Substitutions in a minibinder against a DUF3293 domain-containing protein

The target was a DUF3293 domain-containing protein from Castellaniella.

Target sequence: MPTEPRGAPPAPAASPLAQAYRAAHYRIDTDPPLVLRIGQAHPALRALAPHGGVFLTACNPRSRRLRPAANARRLRALRRAVAGLGHAWLPGRGLDPLGLWPDEPSLWIPGLSLDAGLRLARRFGQNALVWCGPDTVARLAWTARCGPAGTDGHGAHGHEAD

Starting minibinder sequence: MTKYTYSDGSEVELSDEELKEAAEYLKKAGKKLEERRKKYPDDTALSVSLAELVIGAVVWDRDNFR

Co-folded model of the target and the binder:
């Protein structure tokens, strides 16, 4: 019997987009800069974010390229949302060392939980975020597997409209 | 138009011009990937299908700029 229904779509691990996210450099603009790599520990984070953190952008929602001014407005809105949650942030940038995908201004948000980060990522139309726990290992977390389960939810609806 | 099938089963079509662009990107990205694999041999995030990554980038650029 070959078929049980596959309820959720598979994780996008093999897709060109997923591969791009795994290959990217996630630079936190400290002095000196700290570059996060998926699957690696980053001991410098023990001082910068002892409770972990999230690397997240608001730019180019759903991988649709926007003009720089639109992306700047989105990043400002993300900064305001993060401050409203009581979190500091540091500037950062997602980089493609292979030169195939554009750079993206981003934020490093120390202390933000994975769940709060995923809610922000969905609010800003992002496919994924990078999360580091206390072990300092950088990991991808995907919003596509967190789609609505048929409820209107209790979330903050006011910031999801364009 | 040439059809390319990604490893997840999804398909895209590319024109001759897009295939030529993909070939140029493959050459450049291949050199960069090999340099990084030598420098960071234990980095599992560099385990990528270069052809799929290049085609995905060309298709992405087409869908967003053209």
């Amino acid at each position: 019997m070959p078929t049980e229904p596959r309820g959720a779509p598979p994780a996008p691990a093999a897709s060109p987009l997923a591969q791009a996210y795994r290959a990217a450099h996630y630079r936190i603009d400290t002095d000196p800069p700290l570059v996060l790599r998926i699957g690696q520990a980053h001991p410098a984070l023990r001082a910068l974010a002892p409770h972990g953190g999230v690397f997240l952008t608001a730019c180019n929602p759903r991988s649709r390229r926007l003009r720089p001014a639109a992306n700047a407005r989105r990043l400002r809105a993300l900064r305001r949302a993060v401050a409203g949650l009581g979190h500091a942030w540091l500037p950062g940038r997602g980089l493609d060392p292979l030169g195939l995908w554009p750079d993206e201004p981003s934020l490093w948000i120390p202390g933000l939980s994975l769940d709060a980060g995923l809610r922000l990522a969905r609010r800003f139309g992002q496919n994924a975020l990078v999360w580091c726990g206390p072990d300092t290992v950088a990991r991808l977390a995907w919003t596509a597997r967190c789609g609505p389960a048929g409820t209107d939810g209790h979330g903050a609806h006011g910031h999801e409209a364009d | 138009m040439t059809k390319y099938t990604y490893s997840d089963g999804s398909e895209v079509e590319l024109s001759d011009e897009e295939l030529k662009e993909a070939a140029e990107y493959l050459k450049k990205a291949g050199k960069k990937l090999e340099e990084r694999r030598k420098k960071y041999p234990d980095d599992t995030a560099l385990s990528v299908s270069l052809a799929e990554l290049v085609i995905g980038a060309v298709v992405w650029d087409r869908d967003n700029f053209r």

All structures described here, and every rise or fall in affinity, were computational estimates rather than measurements.

The first mutant carried Glu52Asp in helix 2 of the binder, where the glutamate had only grazed target Ala14, Pro16 and Gln19. Predicted affinity increased, and this mutant became the baseline. Asp52 formed a hydrogen bond to Gln19, probably because the shorter side chain placed its carboxylate more suitably. Elsewhere, binder Tyr40 came to rest against target Arg37, while binder Asp43 lost its hydrogen bond to target Gln40.

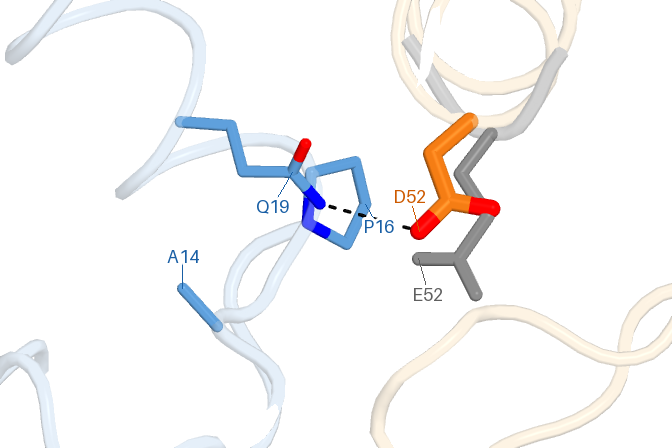
Glu52Asp, with the old side chain in gray, the new one in orange, and target Ala14, Pro16 and Gln19 in blue. Here and below, any dashes link polar atoms that lie close in one sampled model; the discussion ignores those that don't recur across predictions.

Asp61Gly removed a helix 2 side chain that had made marginal contact with target Arg65. The mutant ranked far worse than the baseline and could not be placed reliably on the target. So faint a contact hardly explained this, but the flexibility of glycine may have weakened the helix.

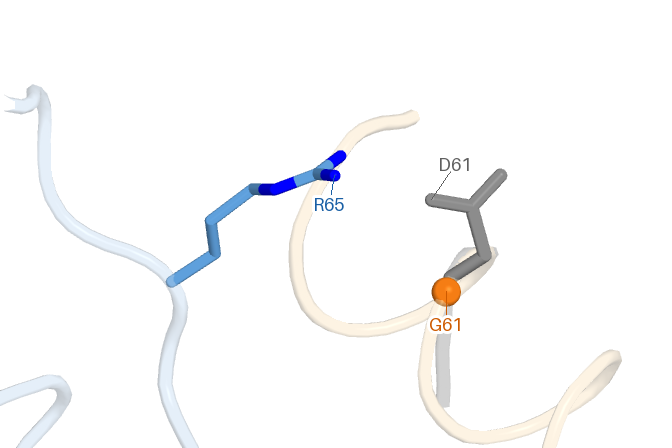
Asp61Gly beside target Arg65.

Asp43Gln altered a binder loop residue that had formed a salt bridge with target Arg37. Predicted affinity fell sharply, and no dependable binding mode emerged. Neutral glutamine cannot pair charges with arginine, which suggested that the negative charge mattered here.

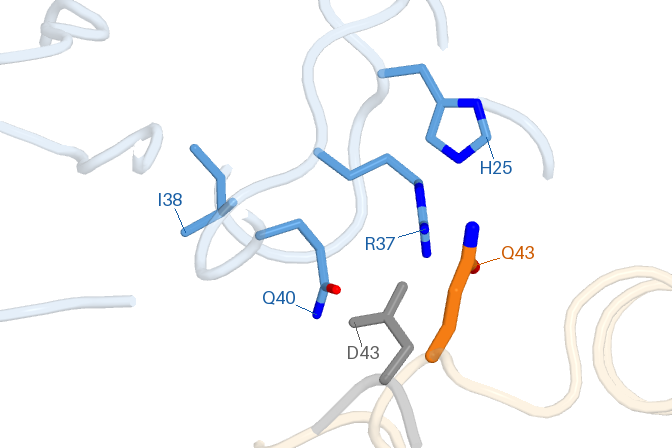
Asp43Gln with target His25, Arg37, Ile38 and Gln40.

Asp52Glu/Asp63Leu changed two helix 2 residues, the former hydrogen-bonded to target Gln19 and the latter without a lasting target contact. A large decrease in predicted affinity followed, and the binder's position became uncertain. Reverting to glutamate may have cost the hydrogen bond, although the two effects could not be separated.

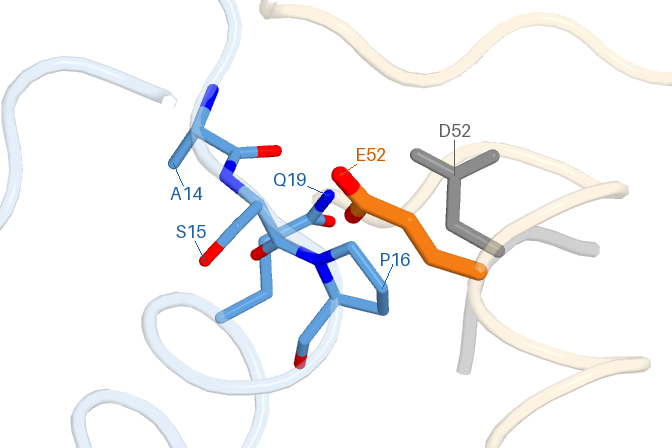
Asp52Glu near target Ala14, Ser15, Pro16 and Gln19.

Asp8His/Val59Tyr replaced a loop aspartate that had lain against target Ser15 and a helix 2 valine with no consistent partner on the target. The pair ranked far worse, giving no well-defined complex. Both substitutions introduced larger rings, and either could have been hard to accommodate.

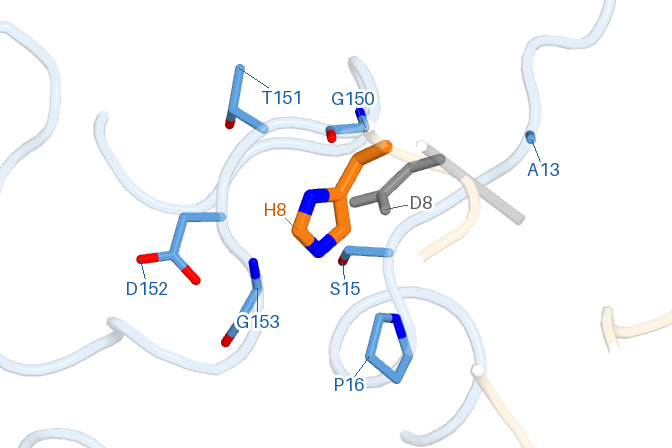
Asp8His with target Ala13, Ser15, Pro16 and Gly150 to Gly153.

Arg36Ala/Ala57Leu shortened a helix 1 residue that had touched target Pro97 and enlarged a helix 2 residue that had touched target Leu100. Predicted affinity decreased greatly, leaving the interface unresolved. Lost packing at position 36 and crowding at position 57 were both plausible causes.

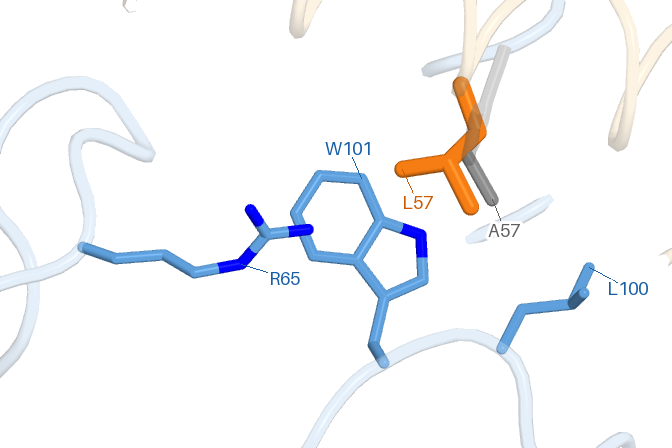
Ala57Leu among target Arg65, Leu100 and Trp101.

Asp63Tyr put an aromatic ring at a helix 2 position that had not steadily engaged the target. Predicted affinity fell steeply, and the binding mode was uncertain. The contacts offered no explanation, although the result suggested that losing Asp63 might also have hurt Asp52Glu/Asp63Leu.

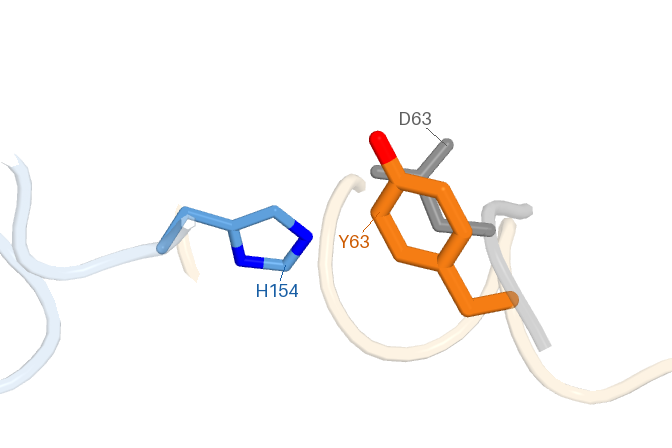
Asp63Tyr and target His154.

In Ala29Val/Lys32Met, the original helix 1 residues had rested on target Leu100 and Leu98, respectively. This mutant ranked far worse and lacked a reliable orientation on the target. Greater hydrophobicity opposite the leucines was therefore not enough. Branched valine may have fitted poorly, or the lysine's charge may have been useful, but neither substitution was tested alone.

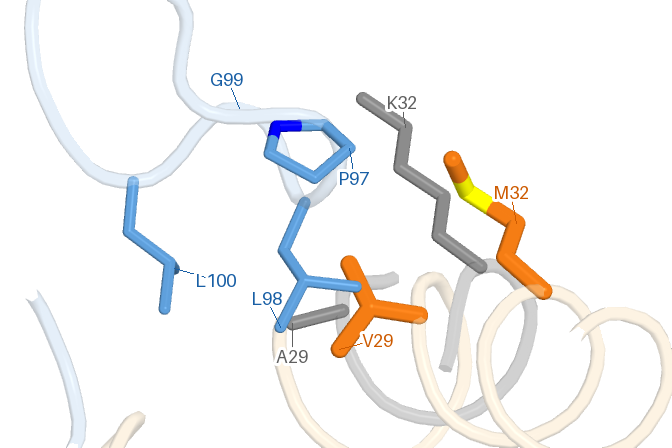
Ala29Val/Lys32Met facing target Pro97, Leu98, Gly99 and Leu100.

Tyr40Ile exchanged the binder loop tyrosine that had leaned on target Arg37. The fall in predicted affinity was large, with no trustworthy complex to inspect. A tyrosine ring can lie flat along an arginine and offers a polar hydroxyl, and isoleucine probably could not substitute for these features.

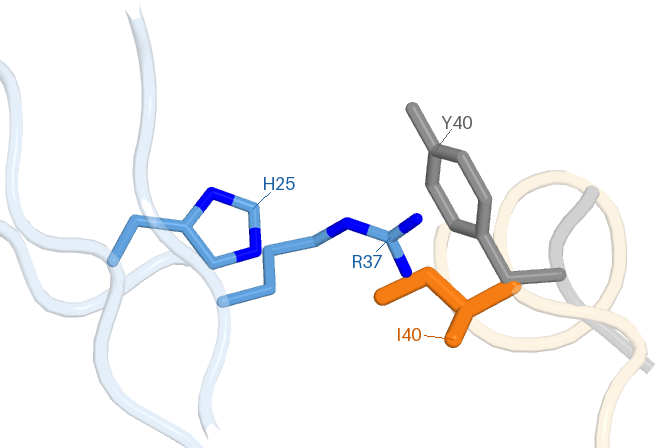
Tyr40Ile next to target His25 and Arg37.

Asp52Leu replaced the binder's hydrogen-bond partner for target Gln19 with a nonpolar residue of similar shape. It ranked far worse, and its contacts could not be assigned with confidence. Leucine has no side-chain acceptor, so the result was consistent with a need for that hydrogen bond.

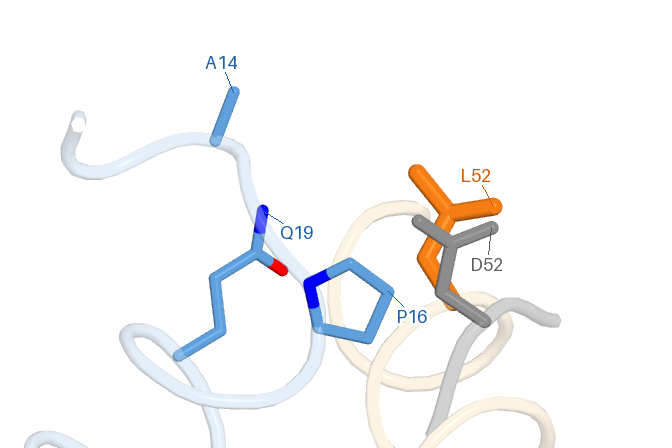
Asp52Leu with target Ala14, Pro16 and Gln19.

Ala45Lys lengthened a binder loop residue that had sat against target Arg22. Predicted affinity decreased sharply, and no clear binding mode remained. Repulsion between lysine and arginine was a possible reason, as was the added bulk.

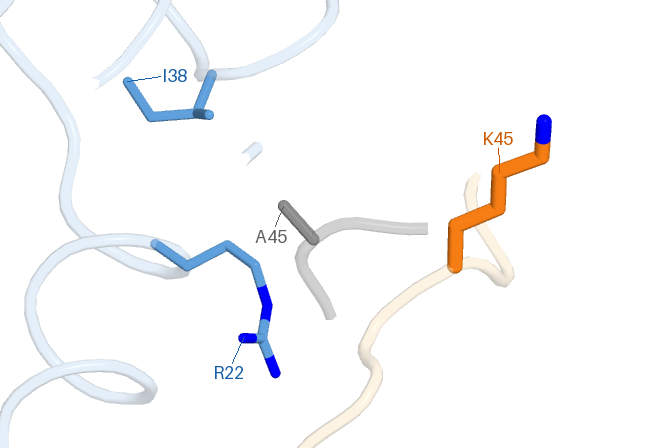
Ala45Lys beside target Arg22 and Ile38.

Ala45Glu/Val59Trp placed a negative charge at the same contact with target Arg22 and enlarged the helix 2 valine that had no persistent target contact. The mutant ranked far worse, with its placement in doubt. Since neither charge had helped at position 45, limited space seemed a possibility, although the tryptophan could equally have been responsible here.

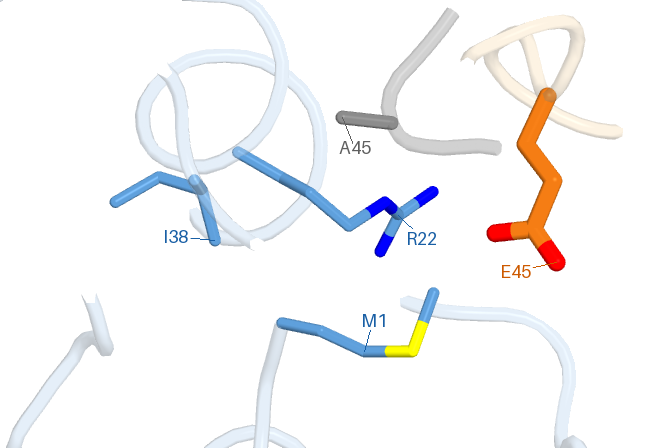
Ala45Glu with target Met1, Arg22 and Ile38.

Asp42Leu/Phe65Asn changed two binder loop residues, of which Asp42 had brushed target Gln40 and Phe65 had no stable contact in the baseline. Predicted affinity rose, and both substitutions were carried into the new baseline. Leu42 did not steadily touch the target, and Asn65 only just reached target Arg65. These contacts did not account for the gain, and neither substitution could be credited individually.

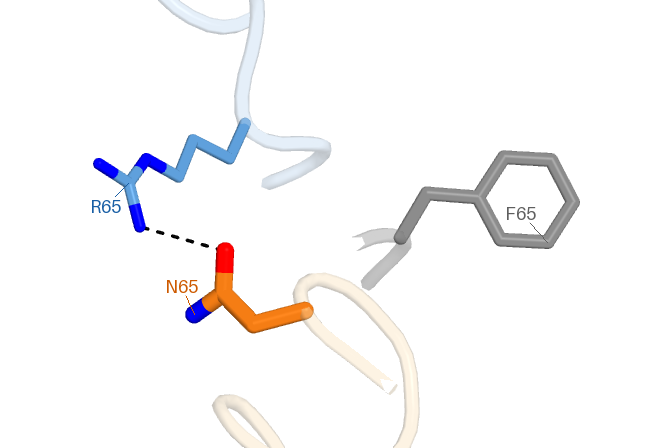
Binder Phe65Asn near target Arg65.

Ala29Gly/Tyr40Phe removed the helix 1 methyl group that had met target Leu100 and the hydroxyl of the loop tyrosine against target Arg37. Predicted affinity fell far below the baseline, and the complex was poorly defined. Glycine may have loosened the helix and its packing, or the hydroxyl may have mattered in addition to the ring.

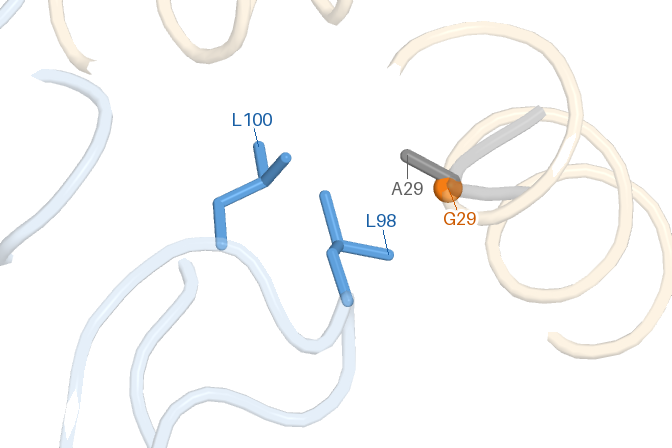
Ala29Gly opposite target Leu98 and Leu100.

Asp8Leu/Leu53Val altered the loop contact with target Ser15 and the helix 2 leucine nestled against target Gln19 and Ala20. It ranked far worse and yielded no convincing arrangement of the two chains. Valine may have been too short to fill the leucine's space, but Asp8 had also been replaced in another poorly ranked pair, so either substitution could have contributed.

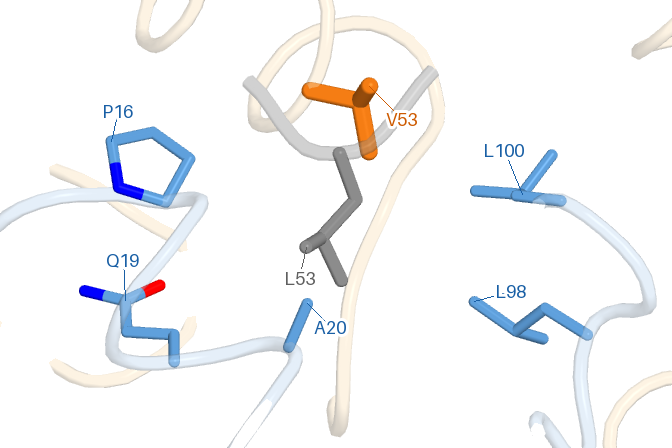
Leu53Val among target Pro16, Gln19, Ala20, Leu98 and Leu100.

Ser49Asn changed a binder loop residue whose backbone had hydrogen-bonded to target Gln19. Predicted affinity decreased, and the baseline was retained. Asn49 made the same backbone bond, leaving the decrease unexplained by the contacts.

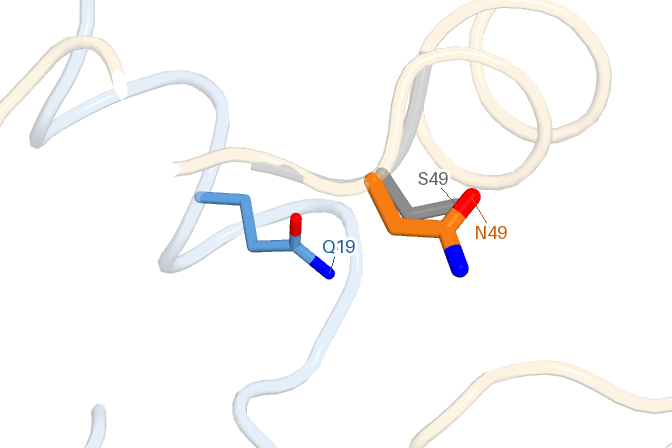
Ser49Asn beside target Gln19.

Arg36Leu/Ser49Asn combined that substitution with one in helix 1. In the baseline, binder Arg36 had touched target Pro97 and hydrogen-bonded to target His25, but had also lain close to the positively charged target Arg37. The mutant ranked better and became the baseline. Leu36 kept the Pro97 contact without the hydrogen bond, and Asn49 retained the backbone bond to target Gln19. Because Ser49Asn alone had ranked worse, the gain was attributable to Arg36Leu. Leucine probably relieved charge repulsion while preserving nonpolar packing, which outweighed the lost bond.

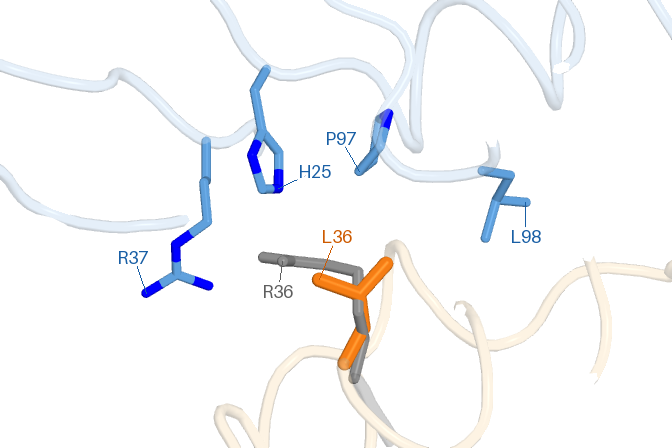
Arg36Leu with target His25, Arg37, Pro97 and Leu98.

Asn49Asp/Asp52Gln moved a negative charge from helix 2 to the preceding loop, at positions that had both hydrogen-bonded to target Gln19. There was a large fall in predicted affinity, and the interface could not be modelled reliably. Glutamine, like glutamate, may have been too long for position 52, although the new charge at position 49 could also have been unfavorable.

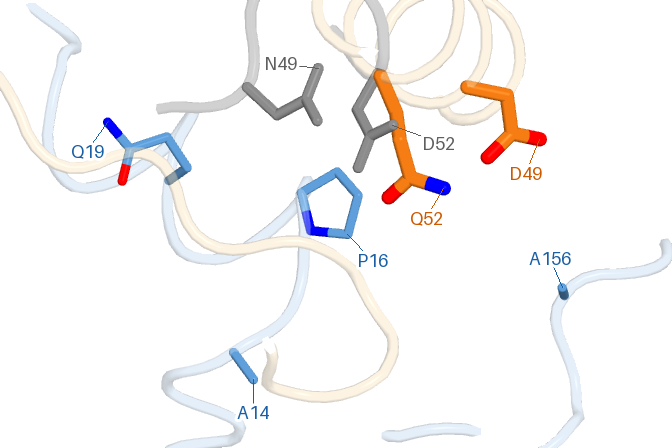
Asn49Asp/Asp52Gln with target Ala14, Pro16, Gln19 and Ala156.

The best design overall was Arg36Leu/Asp42Leu/Ser49Asn/Glu52Asp/Phe65Asn, which ranked far better than the starting minibinder and had a confidently predicted interface.

Final sequence: MTKYTYSDGSEVELSDEELKEAAEYLKKAGKKLEELRKKYPLDTALSVNLADLVIGAVVWDRDNNR

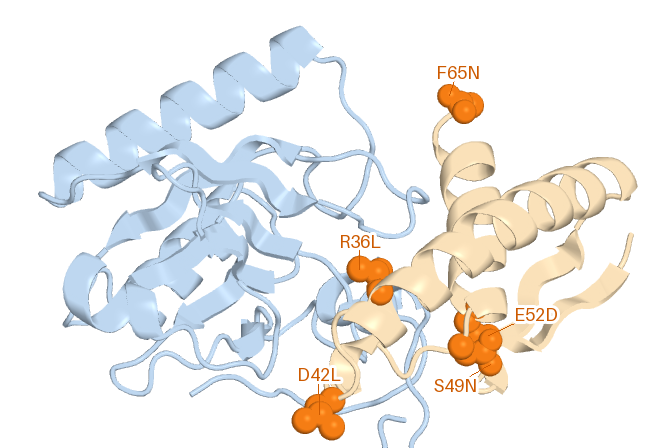
The whole final complex, with the target in pale blue, the binder in pale orange and the side chains that differ from the start as orange spheres.

Taken together, the predictions favored a closely fitted, largely nonpolar surface against the target loop from Pro97 to Pro102. Binder Leu36 covered Pro97, Lys32 and Leu33 met Leu98, and Tyr25, Ala29, Val54 and Ala57 surrounded Leu100. Binder Trp60 lay against target Arg65, Trp101 and Pro102 and hydrogen-bonded to the backbone of target Ser63. In the final model, binder Asn64 and Asn65 also formed hydrogen bonds with target Arg65.

Near target Arg37, the predictions favored an acidic residue at binder position 43, tyrosine at 40 and uncharged leucine at 36. Target Gln19 was best served by the binder's short, polar Asp52, a backbone hydrogen bond from position 49 and packing from Leu53, while binder Tyr6 and Asp8 covered target Ala13 to Pro16. The predictions disfavored positive charge beside target Arg22 or Arg37, glycine at binder position 61, and replacement of binder Asp63 despite its lack of a steady contact. They also favored keeping alanine at binder positions 29, 45 and 57, although the evidence at 29 and 57 came only from paired substitutions.